# Changing a nanobody against a TfoX N-terminal domain-containing protein

The target was a TfoX N-terminal domain-containing protein from the Terrabacteria group.

Target sequence: MELQALRQHLEEAAEQAAPGVPLSFRAMFGGLAAYAYGQVFASLSDVGLALKLPAQAQAALLEEAGAKRLQYDPGSPPSKQYVVVPEGFLARPEALAPWVKASLEHVAGLPPKARRR

Starting nanobody, with each chain numbered sequentially: QVQLQQSGGGLVQAGGSLRLSCAASGRTFSDGTVGWFRQAPGKEREFVGGINFEFSKITYADSVRGRFTISRDDAKATVYLQMNSLKPEDTAVYYCATNLEFSLNFRERDFDIWGQGTQVTVSS

Modelled complex:
């Protein structure tokens, strides 16, 4: 799926999950990183859309068919924080939005990261 | 303050292997990047490979892909560069680097903290 289509699906689900919360996107090698509240919460790549989630939500999402831990390639370790959503969720905002909401709530509670001035 | 201490390196014949280490002091690598760069005499410093800890993504320059492997030991706050099948053109001073500000890229200018450098010499 193209990065712009992944971005659009994420934006639609986020508007349902947390109306009016601004998202920003930054290029990274092989994809996009999505930010809210000054925190990265999603990875968009040819692997799919991955959400940063608390441990219980990770376990719950991984029970869904087609969900997997984020792993960019065999040489990269699997993520302990990010889960790739099932592809069937992407065009279905009511299927995707609860997980986007859980991700946004999770990162809203994280400590601020250092930034360049 | 984060400081990087490099170890390993030296002289090796073509086809040989070396393992470089990059250890952080002051804090862990928990949410940034570590990059490996090298600089041969008379050349610009170039990216070799790196690890992004946020997404657990390891990236290699094309010239070393399949020969070099990056790994980490989080308990020791250490990143390793395993260099196999070394060639004379791999001869360079190798640097590890990390960023103080959160960055997901491996551009040289995004790195704030640099190790002291380790000479690697590959004889034909």
């Amino acid at each position: 799926m193209e990065l712009q289509a992944l971005r659009q699906h994420l934006e639609e689900a986020a508007e349902q999950a947390a109306p009016g919360v601004p998202l920003s996107f930054r290029a990274m090698f092989g994809g996009l990183a999505a930010y809210a509240y000054g925190q990265v919460f999603a990875s968009l790549s040819d692997v799919g859309l991955a959400l940063k989630l608390p441990a219980q939500a990770q376990a719950a999402l991984l029970e869904e068919a087609g969900a997997k831990r984020l792993q960019y390639d065999p040489g990269s370790p699997p993520s302990k924080q990010y889960v790739v959503v099932p592809e069937g969720f992407l065009a279905r905002p009511e299927a995707l939005a609860p997980w986007v909401k859980a991700s946004l709530e999770h990162v809203a509670g994280l400590p601020p990261k250092a930034r360049r001035r | 303050q984060v400081q990087l201490q490099q170890s390993g390196g030296g002289l090796v014949q073509a086809g040989g292997s070396l393992r470089l280490s990059c250890a952080a002091s002051g804090r862990t690598f928990s949410d940034g990047t570590v990059g490996w760069f090298r600089q041969a005499p008379g050349k610009e410093r170039e990216f070799v490979g790196g690890i992004n800890f946020e997404f657990s993504k390891i990236t290699y320059a094309d010239s070393v892909r399949g020969r070099f492997t990056i790994s980490r030991d989080d308990a020791k706050a250490t990143v390793y560069l395993q260099m196999n099948s070394l060639k004379p053109e791999d001869t360079a001073v190798y640097y590890c680097a990390t960023n103080l500000e959160f960055s997901l890229n491996f551009r040289e200018r995004d790195f704030d903290i640099w190790g002291q450098g380790t000479q690697v010499t590959v004889s034909s």

However plausible they look, all structures and binding effects here were computed, not measured.

The first variant combined F55Q and L104F, which likely disfavored complex formation by a wide margin. The binder's Phe55, in CDR2, had nestled among target Met28, Ala33, Val40, Ser43, Leu70, Tyr72 and Tyr82, while its Leu104, in CDR3, only grazed the surface. The variant could not be placed reliably on the target. Polar glutamine probably suited that largely hydrophobic pocket poorly, though either change could have contributed. The starting design remained the incumbent.

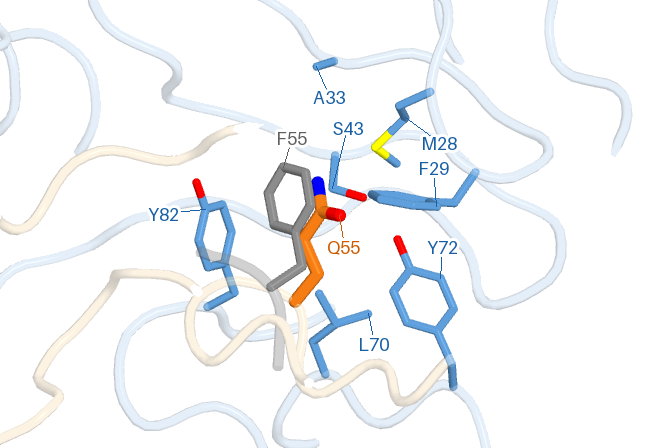
F55Q near target Met28, Leu70, Tyr72 and Tyr82, with the old side chain gray, the new one orange and target residues blue. Only one of the repeated predictions is pictured each time, with dashes for its possible hydrogen bonds; the text follows the consensus of the predictions, so the two can differ.

The E54M and E101P variant was predicted to engage the target far less strongly than the incumbent did. Binder Glu54, in CDR2, had formed a salt bridge with target Lys52 and a hydrogen bond to Tyr82. Binder Glu101, in CDR3, had hydrogen-bonded to the backbone of target Arg116. No dependable complex emerged, perhaps because neither nonpolar replacement could supply those interactions.

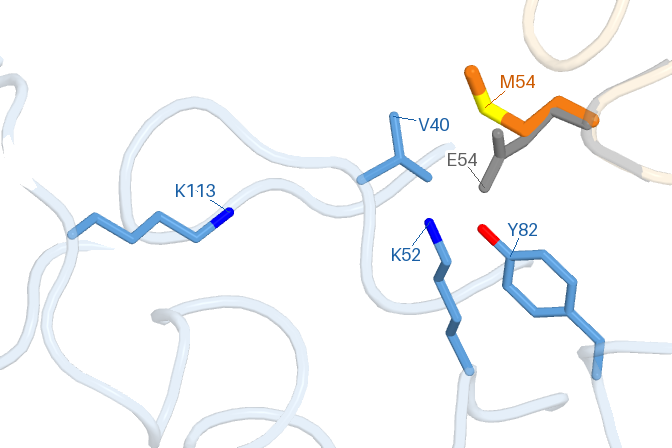
E54M beside target Val40, Lys52, Tyr82 and Lys113.

F102Y with D112N, both in CDR3, seemed not to matter for predicted binding. The new tyrosine lay against target Tyr35 and Val40, as phenylalanine had, but lost Lys113. Binder position 112 gave up only a faint contact with target Arg116.

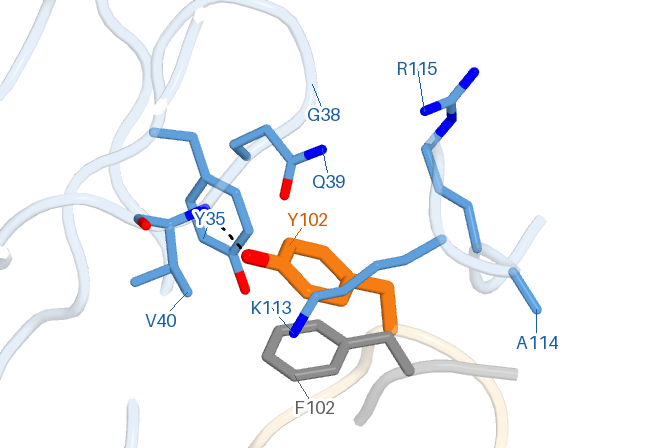
F102Y beside target Tyr35, Val40 and Lys113.

F102L with D110E was expected to leave affinity intact. The leucine lost target Val40 but stayed against Tyr35 and Lys113, and gained backbone hydrogen bonds with Arg26 and Tyr35. Binder Glu110, in CDR3, just reached target Arg26. Elsewhere, binder Asp31 and Leu100 settled against target Lys113 and Arg116, respectively, so gains may have balanced losses.

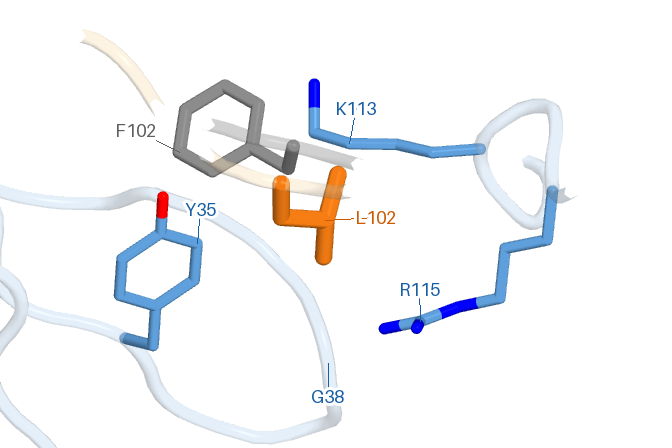
F102L near target Tyr35 and Lys113, with the old binder laid onto the new pose.

Carrying F55S and K57Y, the binder was predicted to bind far worse than the incumbent. Its Lys57, in CDR2, had rested against target Phe29 and Tyr72, but the variant gave no trustworthy structure for comparison. Small, polar serine could hardly have filled the space left by the binder's Phe55, making it the likelier culprit.

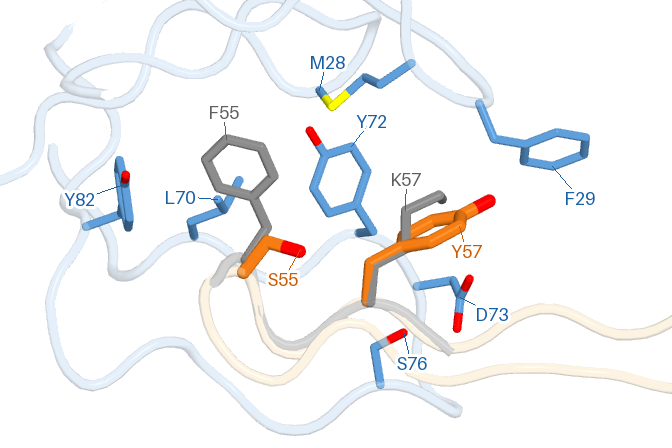
F55S and K57Y laid onto the earlier design's pose, near target Phe29, Leu70, Tyr72 and Tyr82.

With E54D and F102A in place, modelled binding was about the same as for the incumbent. The shorter aspartate left target Val40, Lys52 and Tyr82 for a salt bridge with Lys113, while alanine only brushed the ring's former partners. Binder Asn52 replaced Thr59 against target Phe29, and binder Leu100 met target Ala114. This rearrangement may have compensated for the losses.

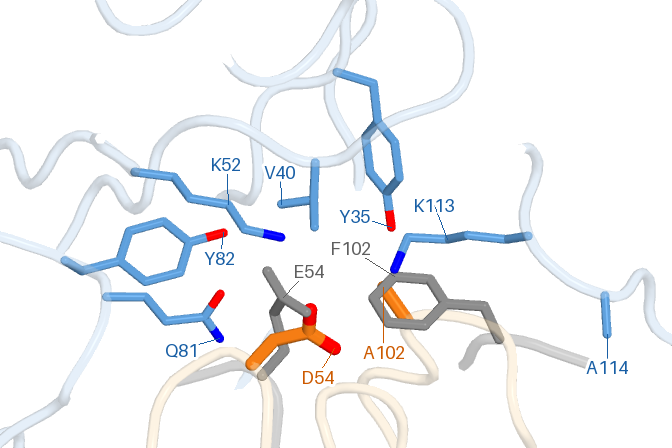
E54D and F102A among target Tyr35, Val40, Lys52, Tyr82 and Lys113.

E54D paired with F102Y likely disfavored complex formation. The tyrosine kept the contacts with target Tyr35, Val40 and Lys113, but the aspartate lost the bonds to Lys52 and Tyr82 and found no substitute. Since F102Y had been tolerated earlier, the shortened acid was the more plausible cause.

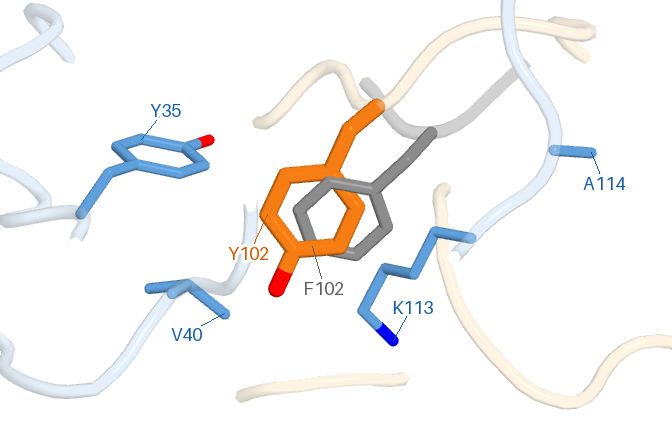
F102Y near target Tyr35, Val40, Lys113 and Ala114.

The K57W and N105Y variant was computed to engage the target less strongly than the incumbent did. Tryptophan leaned on target Phe29 and Tyr72 just as lysine had, and binder position 105, in CDR3, kept its hydrogen bond to the backbone of target Ala27. The contacts did not explain the decline.

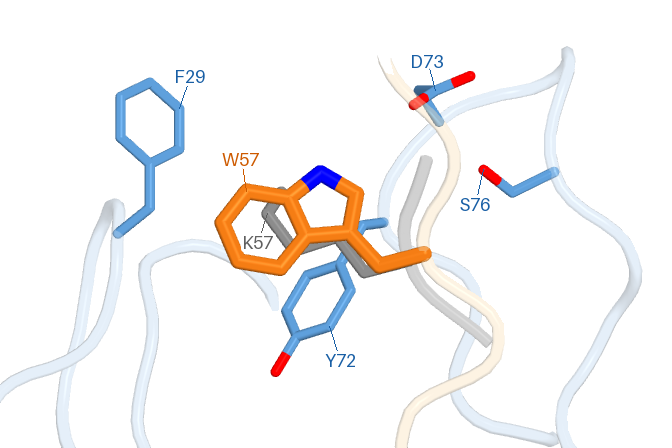
K57W beside target Phe29, Tyr72, Asp73 and Ser76.

L100P with F102Y seemed to make no difference to predicted binding. Neither leucine nor proline at binder position 100, in CDR3, held a lasting contact. The tyrosine stayed against target Tyr35 and Lys113, trading its contact with Val40 for a hydrogen bond to that lysine.

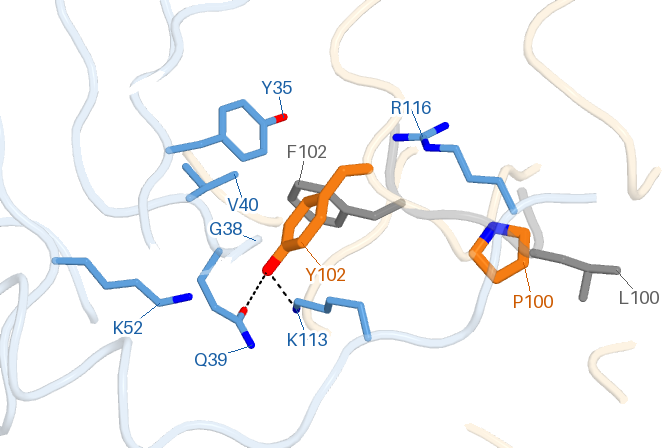
F102Y and L100P with target Tyr35, Val40, Lys113 and Arg116.

F102M with D112E was expected to preserve affinity. Flexible methionine retained only target Val40 among the ring's partners, and binder position 112 lost its glancing contact with target Arg116. An aromatic ring at 102 again looked dispensable. The starting design was still the incumbent.

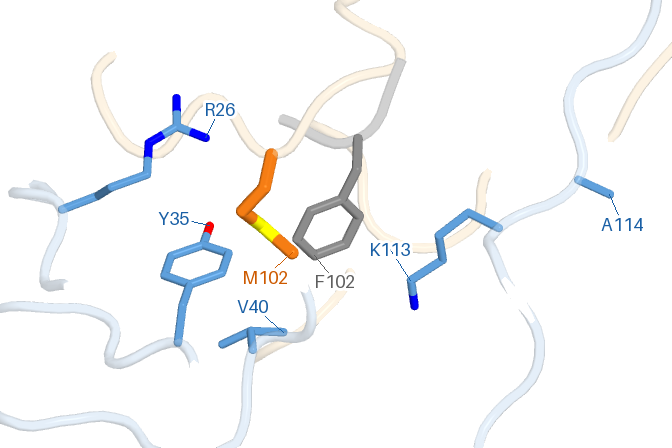
F102M near target Arg26, Tyr35, Val40 and Lys113.

Carrying S56G and F102L, the binder was predicted to bind better than the incumbent, and both changes were kept. Binder Ser56, in CDR2, had sat against target Pro77, whereas glycine skimmed Tyr72, Asp73 and Ser76. Binder Leu102 only grazed target Tyr35, but its neighbour Leu104 gained contact with target Arg26. Smaller side chains and glycine's backbone freedom may have let the loops settle differently, though neither change was tested alone.

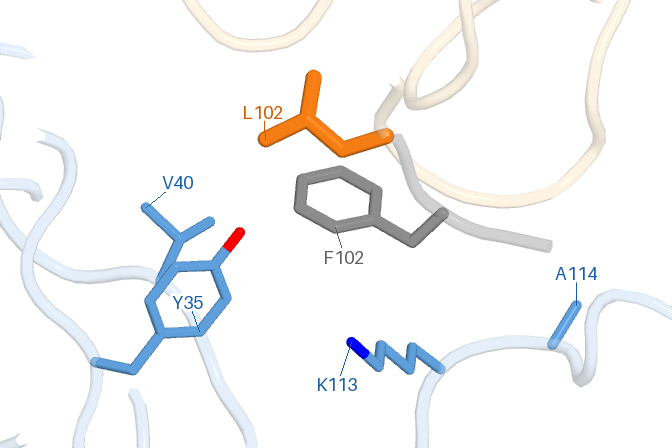
F102L beside target Tyr35, Val40, Lys113 and Ala114.

With E54M and D112Q in place, modelled binding was far weaker than for the new incumbent. In that design, binder Glu54 still paired with target Lys52, and binder Asp112 now formed a salt bridge with target Arg116. The uncharged replacements ruled out both pairings, which may be why no reliable complex was found.

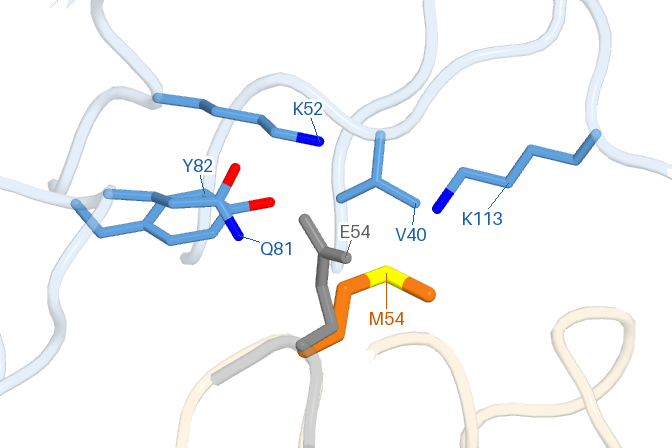
E54M near target Val40, Lys52, Gln81 and Tyr82.

N99D with E101Q, both in CDR3, likely left complex formation unaffected. Binder position 99 had no stable contact before or after. The glutamine only skimmed target Ala114 and Arg115, and target Arg116 lost both its backbone hydrogen bond and its salt bridge with binder Asp112. Those links therefore seemed expendable.

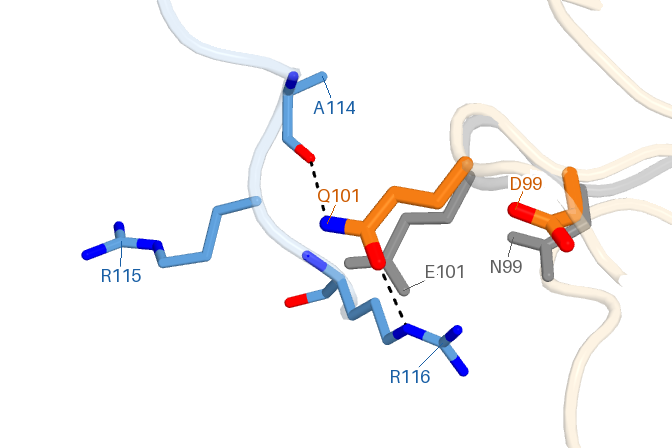
E101Q and N99D with target Ala114, Arg115 and Arg116.

The E54D and D110N variant was predicted to engage the target far less strongly than the incumbent did. Binder Asp110 had held target Arg116 through a salt bridge and a backbone hydrogen bond. Removing that charge while shortening the acid that reached target Lys52 may have loosened both loops at once, but the modelled complex was too uncertain to tell.

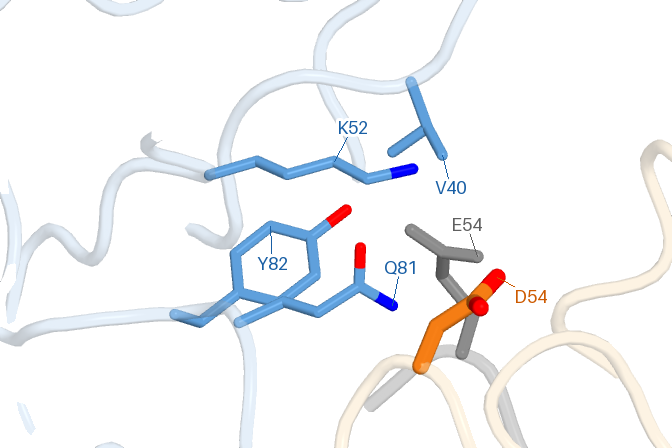
E54D beside target Val40, Lys52, Gln81 and Tyr82.

L102K with L104Y seemed to hurt predicted binding. Binder Leu104 had fitted against target Arg26, Met28 and Ala33, but the bulkier tyrosine shifted to Tyr35 and Val40. The new lysine brushed target Lys113, possibly an unfavorable meeting of like charges. Binder Phe55 also lost target Ala42, and binder Glu101 and Asp112 lost their bonds to target Arg116.

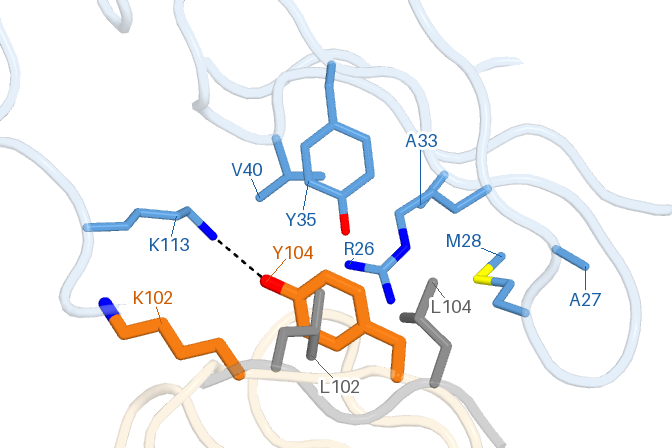
L104Y and L102K among target Arg26, Met28, Ala33, Tyr35, Val40 and Lys113.

E54K with L104F was expected to lower affinity sharply. Lysine put a positive charge where the binder's glutamate had paired with target Lys52, and phenylalanine added bulk where leucine had met target Arg26, Met28 and Ala33. Repulsion and crowding were both plausible, with no dependable structure to separate them.

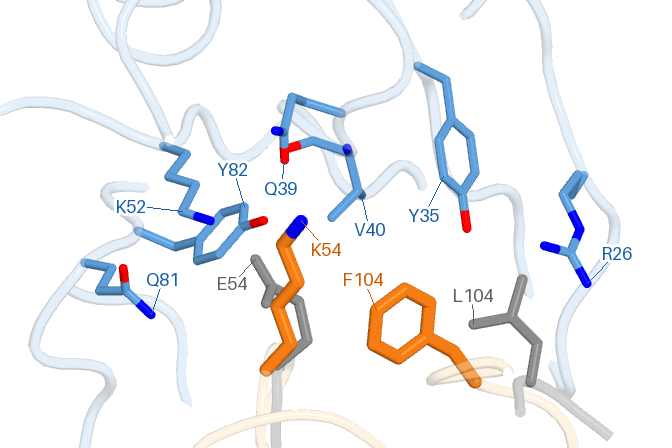
L104F and E54K laid onto the earlier design's pose, near target Arg26, Tyr35, Lys52 and Tyr82.

Carrying N99S and R107P, the binder was predicted to bind better than the incumbent, and it took over that role. Neither CDR3 position held the target before or after. Elsewhere, binder Lys57 gained a hydrogen bond to the backbone of target Phe29, the binder's framework Arg72 met target Pro77, and its Leu102 reached target Val40. Binder Glu101 lost its bond to target Arg116. Proline restricts the backbone, so the pair may have acted indirectly through loop shape.

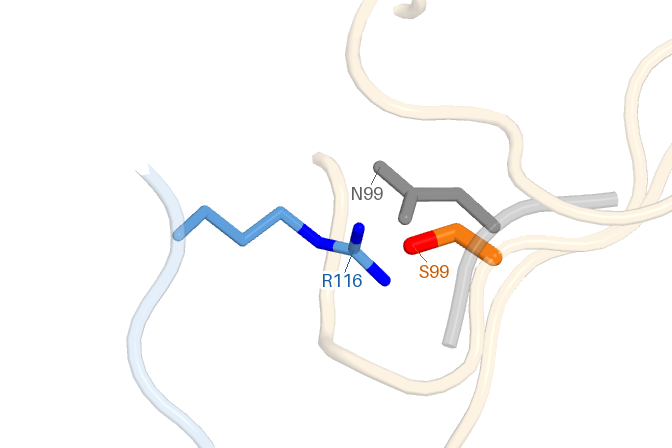
N99S shown with target Arg116.

With E54D and I58G in place, computed binding was far weaker than for the incumbent, which was retained. Binder Ile58, in CDR2, had rested against target Asp73. Glycine removed that side chain, and aspartate had less reach toward target Lys52 and Tyr82. Either could have contributed, and the variant found no convincing position on the target.

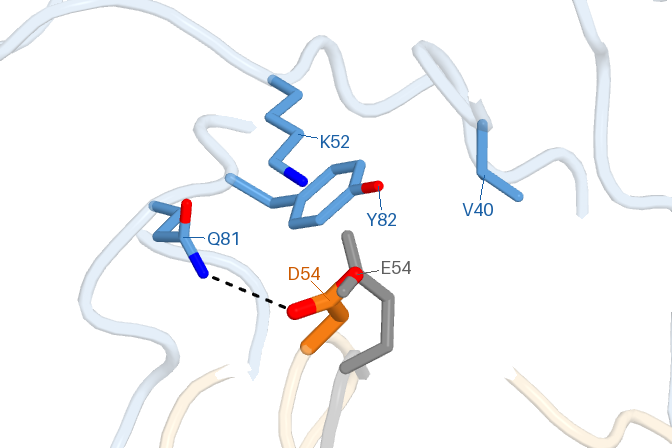
E54D near target Val40, Lys52 and Tyr82.

The best design overall carried S56G, N99S, F102L and R107P. It was predicted to bind far better than the start, with moderate confidence in its modelled interface.

Final nanobody: QVQLQQSGGGLVQAGGSLRLSCAASGRTFSDGTVGWFRQAPGKEREFVGGINFEFGKITYADSVRGRFTISRDDAKATVYLQMNSLKPEDTAVYYCATSLELSLNFPERDFDIWGQGTQVTVSS

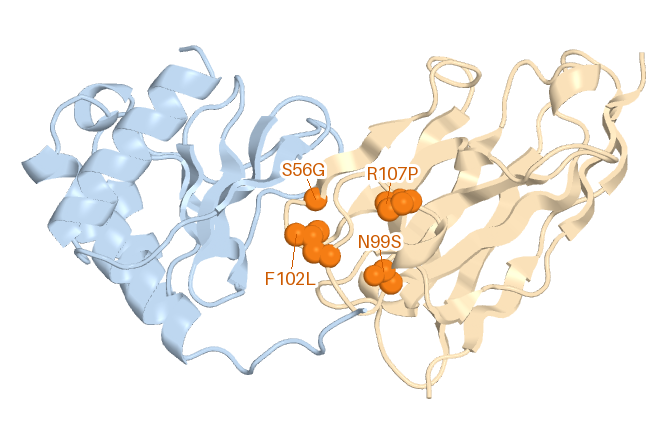
The final complex, with the target pale blue, the binder pale orange and side chains that differ from the start as orange spheres.

The predictions favored a binder anchored through CDR2, with a large hydrophobic ring at position 55 in the pocket around target Met28, Val40, Leu70, Tyr72 and Tyr82. Both variants with a polar residue there fared far worse. Next door, they favored glutamate at 54, long enough to reach target Lys52 and Tyr82. Variants with methionine or lysine there did very poorly, and aspartate was tolerated only once, when it found target Lys113. Because changes always came in pairs, these assignments remain inferences.

In the binder's CDR3, the predictions favored leucine over aromatic residues at 104, against target Arg26, Met28 and Ala33. Position 102 accepted uncharged side chains from alanine to tyrosine, and individual links to target Arg116 could be spared. Glycine at 56 with leucine at 102, and serine at 99 with proline at 107, seemed to help through the fit of the loops. Overall, the predictions favored keeping the binder's Glu54, Phe55 and Leu104 while avoiding polar residues at 55, extra bulk at 104 and positive charge at 54 or 102.